Researcher: The target is a bacterial Sel1 repeat family protein, with this sequence: MTEDDFLKTMDGDAPPSEWSLPLQALWWDGKGDWEKAHSCAQDASDSDGSWVHAYLHRVEGDLGNAGYWYRRAGKPAHSGALQQEWREIVGHLLAQS

The starting minibinder is: SEAAEEAADLVPSPASDELMARLNAELSRELKRIRARQGKVSREEYRRVYRRIKRRLRREMRAAAQ

This is the structural model for those sequences.
Amino acid sequence: MTEDDFLKTMDGDAPPSEWSLPLQALWWDGKGDWEKAHSCAQDASDSDGSWVHAYLHRVEGDLGNAGYWYRRAGKPAHSGALQQEWREIVGHLLAQS
Amino acid sequence: SEAAEEAADLVPSPASDELMARLNAELSRELKRIRARQGKVSREEYRRVYRRIKRRLRREMRAAAQ
Repeated sequence: MTEDDFLKTMDGDAPPSEWSLPLQALWWDGKGDWEKAHSCAQDASDSDGSWVHAYLHRVEGDLGNAGYWYRRAGKPAHSGALQQEWREIVGHLLAQS
Repeated sequence: SEAAEEAADLVPSPASDELMARLNAELSRELKRIRARQGKVSREEYRRVYRRIKRRLRREMRAAAQ
């Protein structure tokens, strides 16, 4: 699936339930629903879920908890624009499919 | 200062990591209960629950360290 295909799904009301939880979380964040995005990330148990979780705490402004999740993801803390990191994570997750 | 506190939150430590692990576990359970009751959690309600759990856990961990 391309990034354009991913973006087209956002005309709908919910992400496909067969998608990985990290990808569903970024879908909800892209729709502006931080709470559902965070819920999906909390249910993910892999390093991709940890990266999304870290990003979502940056969105909320909780850099201490974000740092915890970056360490669990095995990544340095991101300090760039939030939308830039969102695109990086989406691109990473789509490349794995 | 607020800036100093934010900078301290960025410094990893075993105590900080333990606090965050416990906080995130309790937060997940509490947010699920709230969402089951009312469908969604407002940003203000999220912050209130987060602060309450974090303060309590800090007290418990300090008491257990004595």

Modeller: Every structure and outcome here is a computed prediction, not a laboratory measurement.

Researcher: In what direction, if any, would the binder swap R35L move binding?

Modeller: Upward, by prediction. R35, on the binder's second helix, sits near the target's similarly charged K36. Leucine rests against target E35 instead, and relieving that repulsion may help. This becomes the working design.

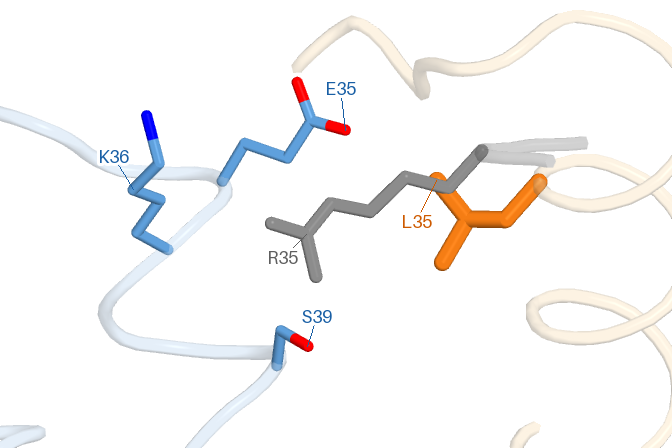
R35L near target E35, K36 and S39, with the old side chain gray, the new one orange and target residues blue. Dashes in these pictures mark polar contacts in a single prediction; the text follows the consensus of the predictions, so the two can differ.

Researcher: Does M20F make it a weaker binder?

Modeller: No, a stronger one in the prediction, so we keep it. Both side chains reach from the second helix to target G64, N65 and Y68, but a broad, rigid ring probably covers that patch better.

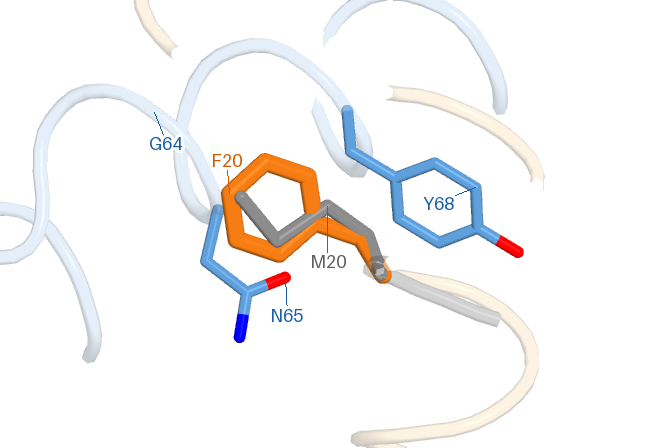
M20F beside target G64, N65 and Y68.

Researcher: True or false: S28M/R47K would favor binding.

Modeller: False; predicted binding is about the same. Methionine lies against target Q42, which serine only grazes, and lysine preserves the third helix's salt bridge to target E60. Binder V41 loses a backbone hydrogen bond to target E35. The working design stays.

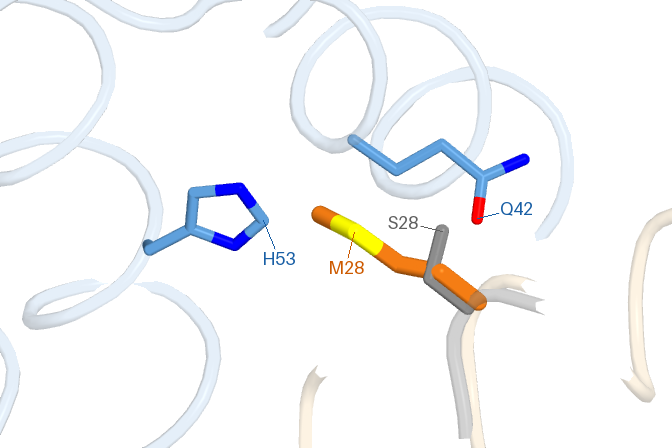
S28M near target Q42 and H53.

Researcher: Would you expect Y46H to loosen the binder's hold?

Modeller: Yes, the modelled hold loosens. Histidine, on the third helix, still meets target W34 and also reaches E60, but binder R43 loses contact with W34, and V41 loses its backbone bond. The larger tyrosine ring may support this region better.

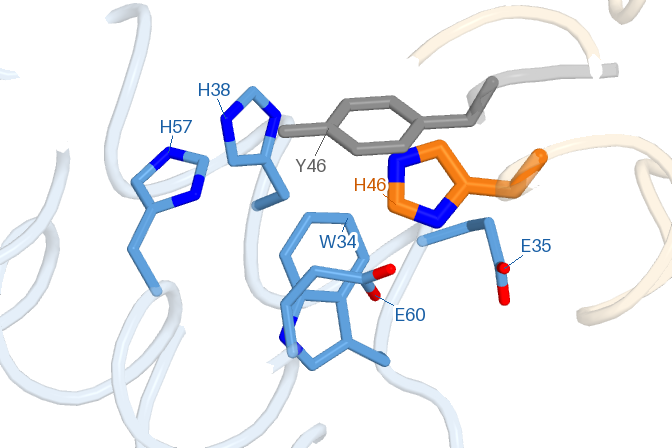
Y46H among target W34, E35, H38, H57 and E60.

Researcher: How does L10A fare against the working design?

Modeller: It is predicted to fare worse. Leucine on the first helix nestles against target L63, whereas alanine only brushes G64. Losing that hydrophobic contact is the likely cost.

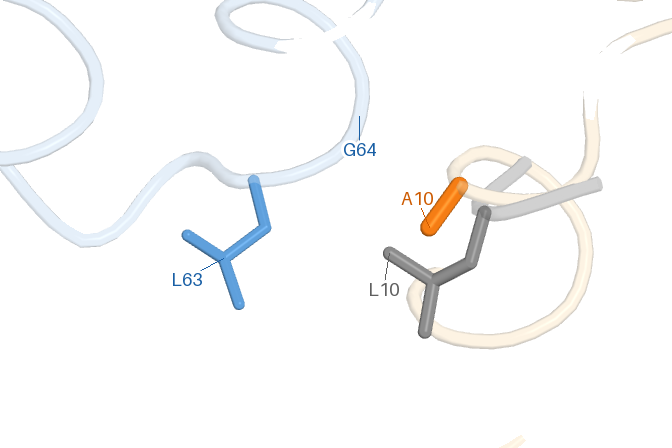
L10A near target L63 and G64.

Researcher: Would F20L/L35R/V41R raise or lower binding?

Modeller: Lower it sharply, the prediction says. The swaps replace the ring on target G64, N65 and Y68, plus two residues beside target E35. No reliable bound arrangement emerges, so there are no new contacts to read, and no single swap can be blamed.

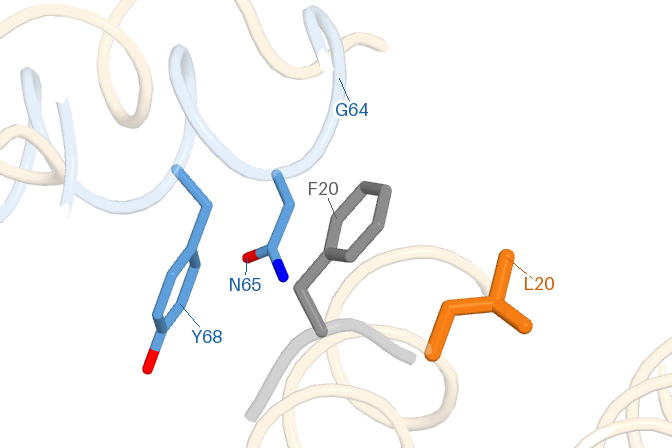
F20L, laid onto the earlier design's pose, beside target G64, N65 and Y68.

Researcher: Which way would S28D/L35R move binding?

Modeller: Upward, as computed. Leucine only skims target E35, but the returning arginine forms a salt bridge with it, leans on S39 and hydrogen bonds to Q42. Binder D28 adds a backbone-mediated hydrogen bond with Q42. Arginine's value seems to depend on its surroundings, though the two swaps share the credit. Both enter the working design.

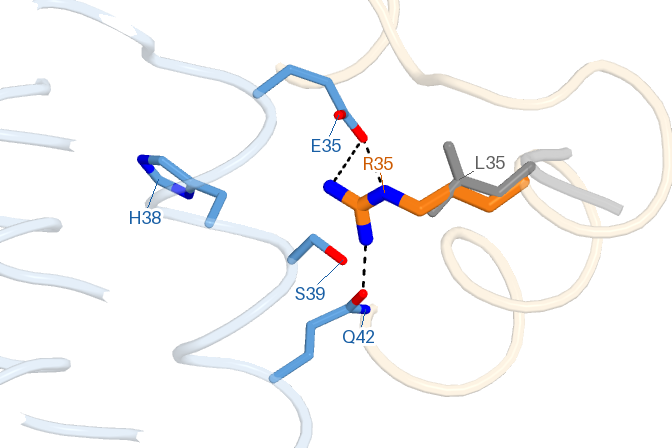
L35R among target E35, H38, S39 and Q42.

Researcher: Does N24Y/D28L/V41M weaken the binder?

Modeller: Yes, predicted binding is far weaker, with no dependable placement on the target. In the working design, binder N24 hydrogen bonds to target N65 and touches W69, D28 bonds with target Q42, and loop residue V41 makes only glancing contact. Disturbing those polar links could matter, but the effects cannot be separated.

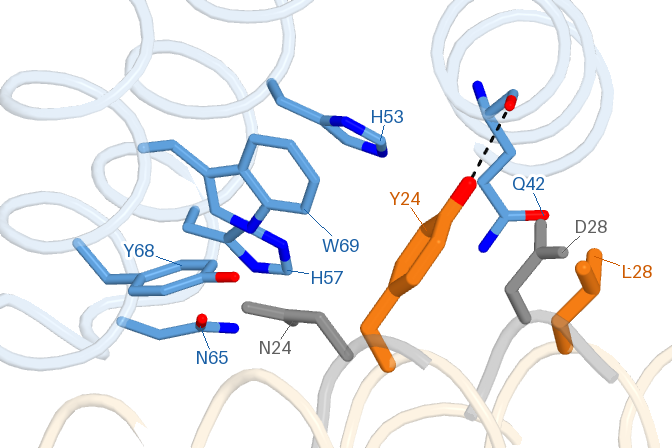
N24Y and D28L near target Q42, N65, Y68 and W69.

Researcher: True or false: D9Y/R35M would favor binding.

Modeller: False; it is expected to disfavor binding. Binder position 9 just grazes target G64 either way. Methionine gives up arginine's links to target E35, S39 and Q42 and finds no stable partner, which is the likelier cause.

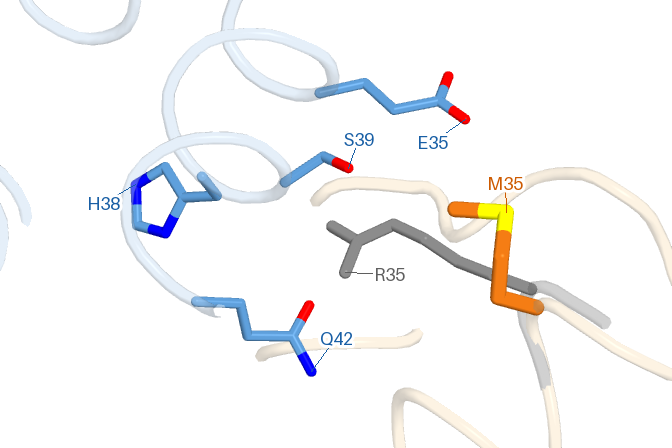
R35M near target E35, H38, S39 and Q42.

Researcher: Would S16T/K40R/R43L loosen the hold?

Modeller: No, the predicted hold tightens, and all three carry forward. In the binder's loop, K40 merely rests on target E35, while arginine forms salt bridges with both D33 and E35, despite nearby K36. Leucine at 43 keeps contact with target W34 but drops a salt bridge to E60, and T16 newly brushes target R71. Elsewhere, binder D28 loses its bond with Q42 and sits near target D43. The new bridges plausibly help, though no swap is isolated.

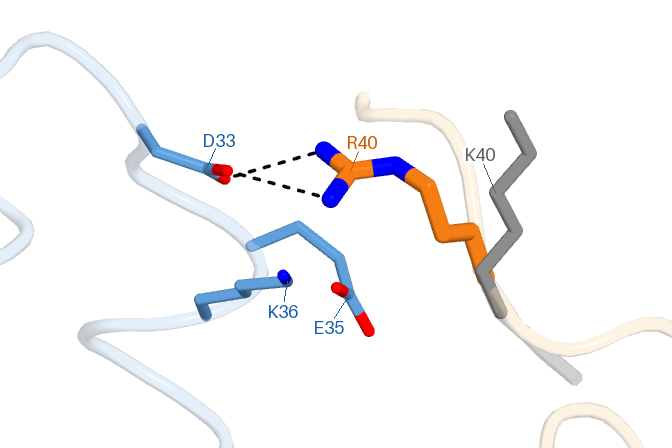
K40R beside target D33, E35 and K36.

Researcher: How does the N24V candidate fare?

Modeller: Far worse, by prediction. Valine touches target Y68 and W69 but cannot make asparagine's hydrogen bond to N65. That bond appears to matter more than added hydrophobic contact.

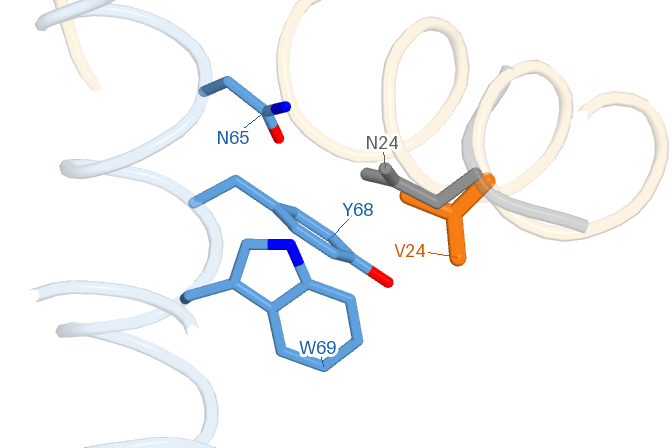
N24V beside target N65, Y68 and W69.

Researcher: Would F20V raise or lower binding?

Modeller: Lower it greatly, most likely. Valine retains target N65 and Y68 but falls short of G64. Given the earlier gain over methionine, this patch seems to favor a large, flat side chain.

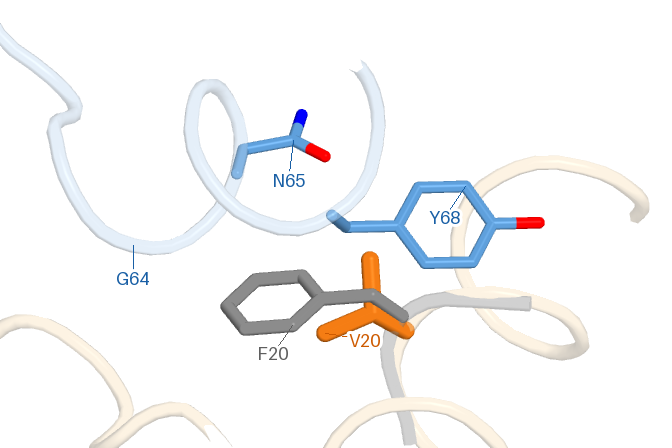
F20V beside target G64, N65 and Y68.

Researcher: In what direction, if any, would D28N move binding?

Modeller: In neither; predicted binding stays roughly put, and we keep D28. Asparagine removes the negative charge near target D43 and lies against Q42, so that repulsion apparently costs little.

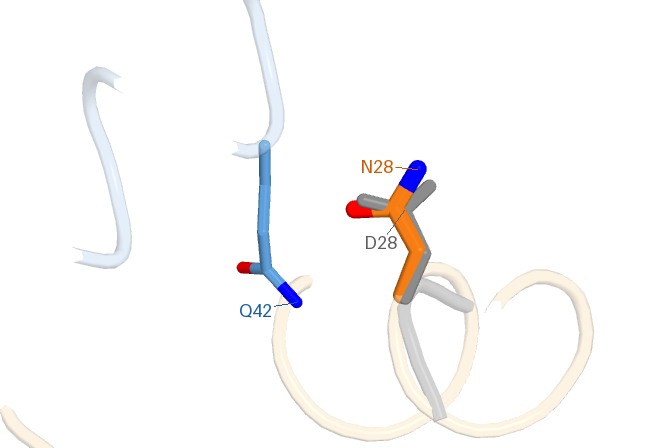
D28N beside target Q42.

Researcher: Does A21M/D28T/R35Q make it a weaker binder?

Modeller: Yes, weaker in the model. Methionine touches target Y68 as alanine does, and threonine gains a hydrogen bond to Q42. Glutamine, however, loses arginine's bonds to target E35 and Q42 and only skims S39. That echoes the candidate containing R35M, although neither changes position 35 alone.

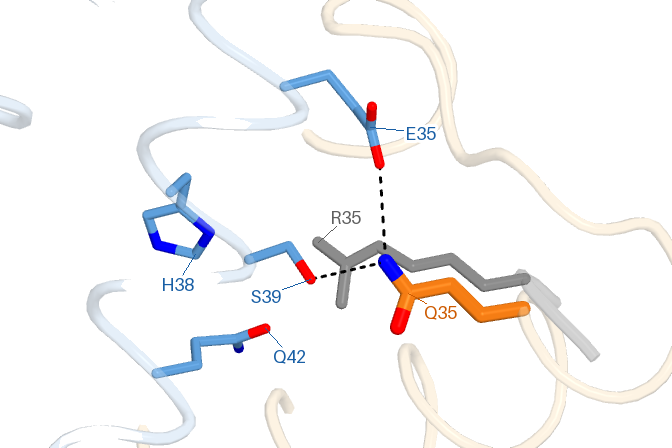
R35Q near target E35, H38, S39 and Q42.

Researcher: True or false: Y46R would favor binding.

Modeller: False; the prediction is weaker binding. Arginine keeps contact with target W34 and gains a salt bridge to E60, but binder R47 loses both its salt bridge and its hydrogen bond to that glutamate. The two arginines may be competing for one partner.

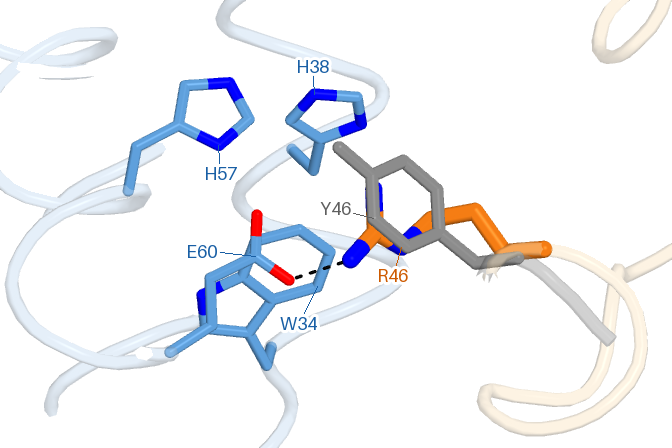
Y46R among target W34, H38, H57 and E60.

Researcher: Would you expect L31R to loosen the hold?

Modeller: Yes, the computed hold loosens greatly. Leucine on the second helix lightly touches target H38 and Q42. Arginine hydrogen bonds to S39 and presses on Q42, while binder K32 loses its salt bridge to target D43. These contacts don't fully explain so large a drop.

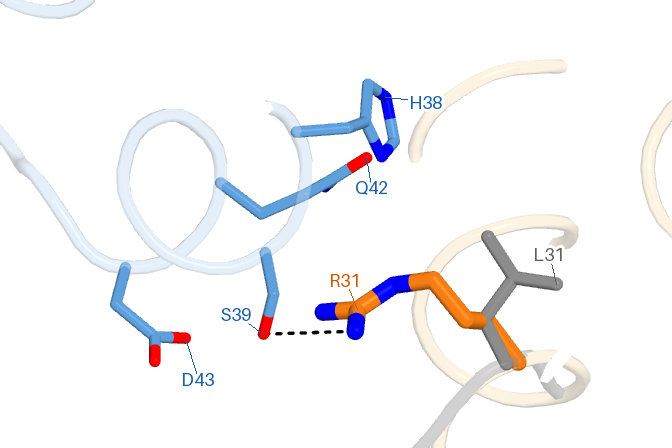
L31R among target H38, S39, Q42 and D43.

Researcher: Which design comes out best overall?

Modeller: The one carrying S16T/M20F/S28D/K40R/R43L, with R35 restored. It has a confidently modelled interface and is predicted to bind far better than the start: SEAAEEAADLVPSPATDELFARLNAELDRELKRIRARQGRVSLEEYRRVYRRIKRRLRREMRAAAQ

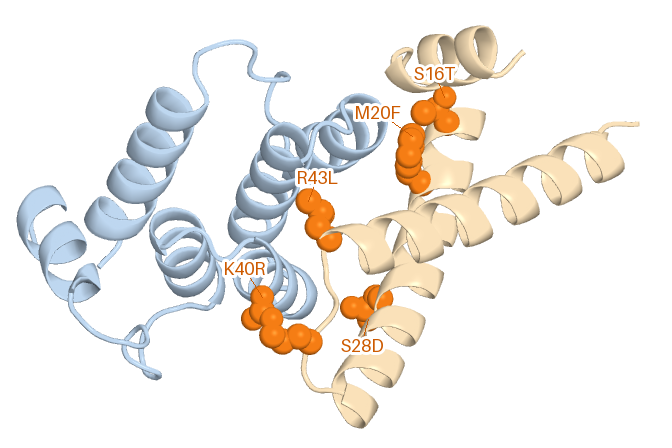
The final complex, with the target pale blue, the binder pale orange and side chains that differ from the start as orange spheres.

Researcher: What does this target want from a binder?

Modeller: The predictions favor a large aromatic residue at binder position 20, over target G64, N65 and Y68, and asparagine at 24, hydrogen bonding to N65. They also favor leucine at 10 against target L63, and tyrosine at 46 against target W34.

Charged pairs flank those contacts: binder R35 and R40 with target E35, R40 also with D33, K32 with D43, R47 with E60, and D17 with R71. Support for R35 and R40 comes from combined swaps, and the others are retained contacts with no isolated test. Binder position 28 seems fairly tolerant, accepting aspartate or asparagine about equally.

The predictions disfavor shrinking binder residues 10 or 20, replacing N24 with a hydrophobic residue, and putting histidine or arginine at 46 or arginine at 31. A new hydrogen bond or salt bridge can still come with weaker predicted binding, particularly when a neighbor loses its own.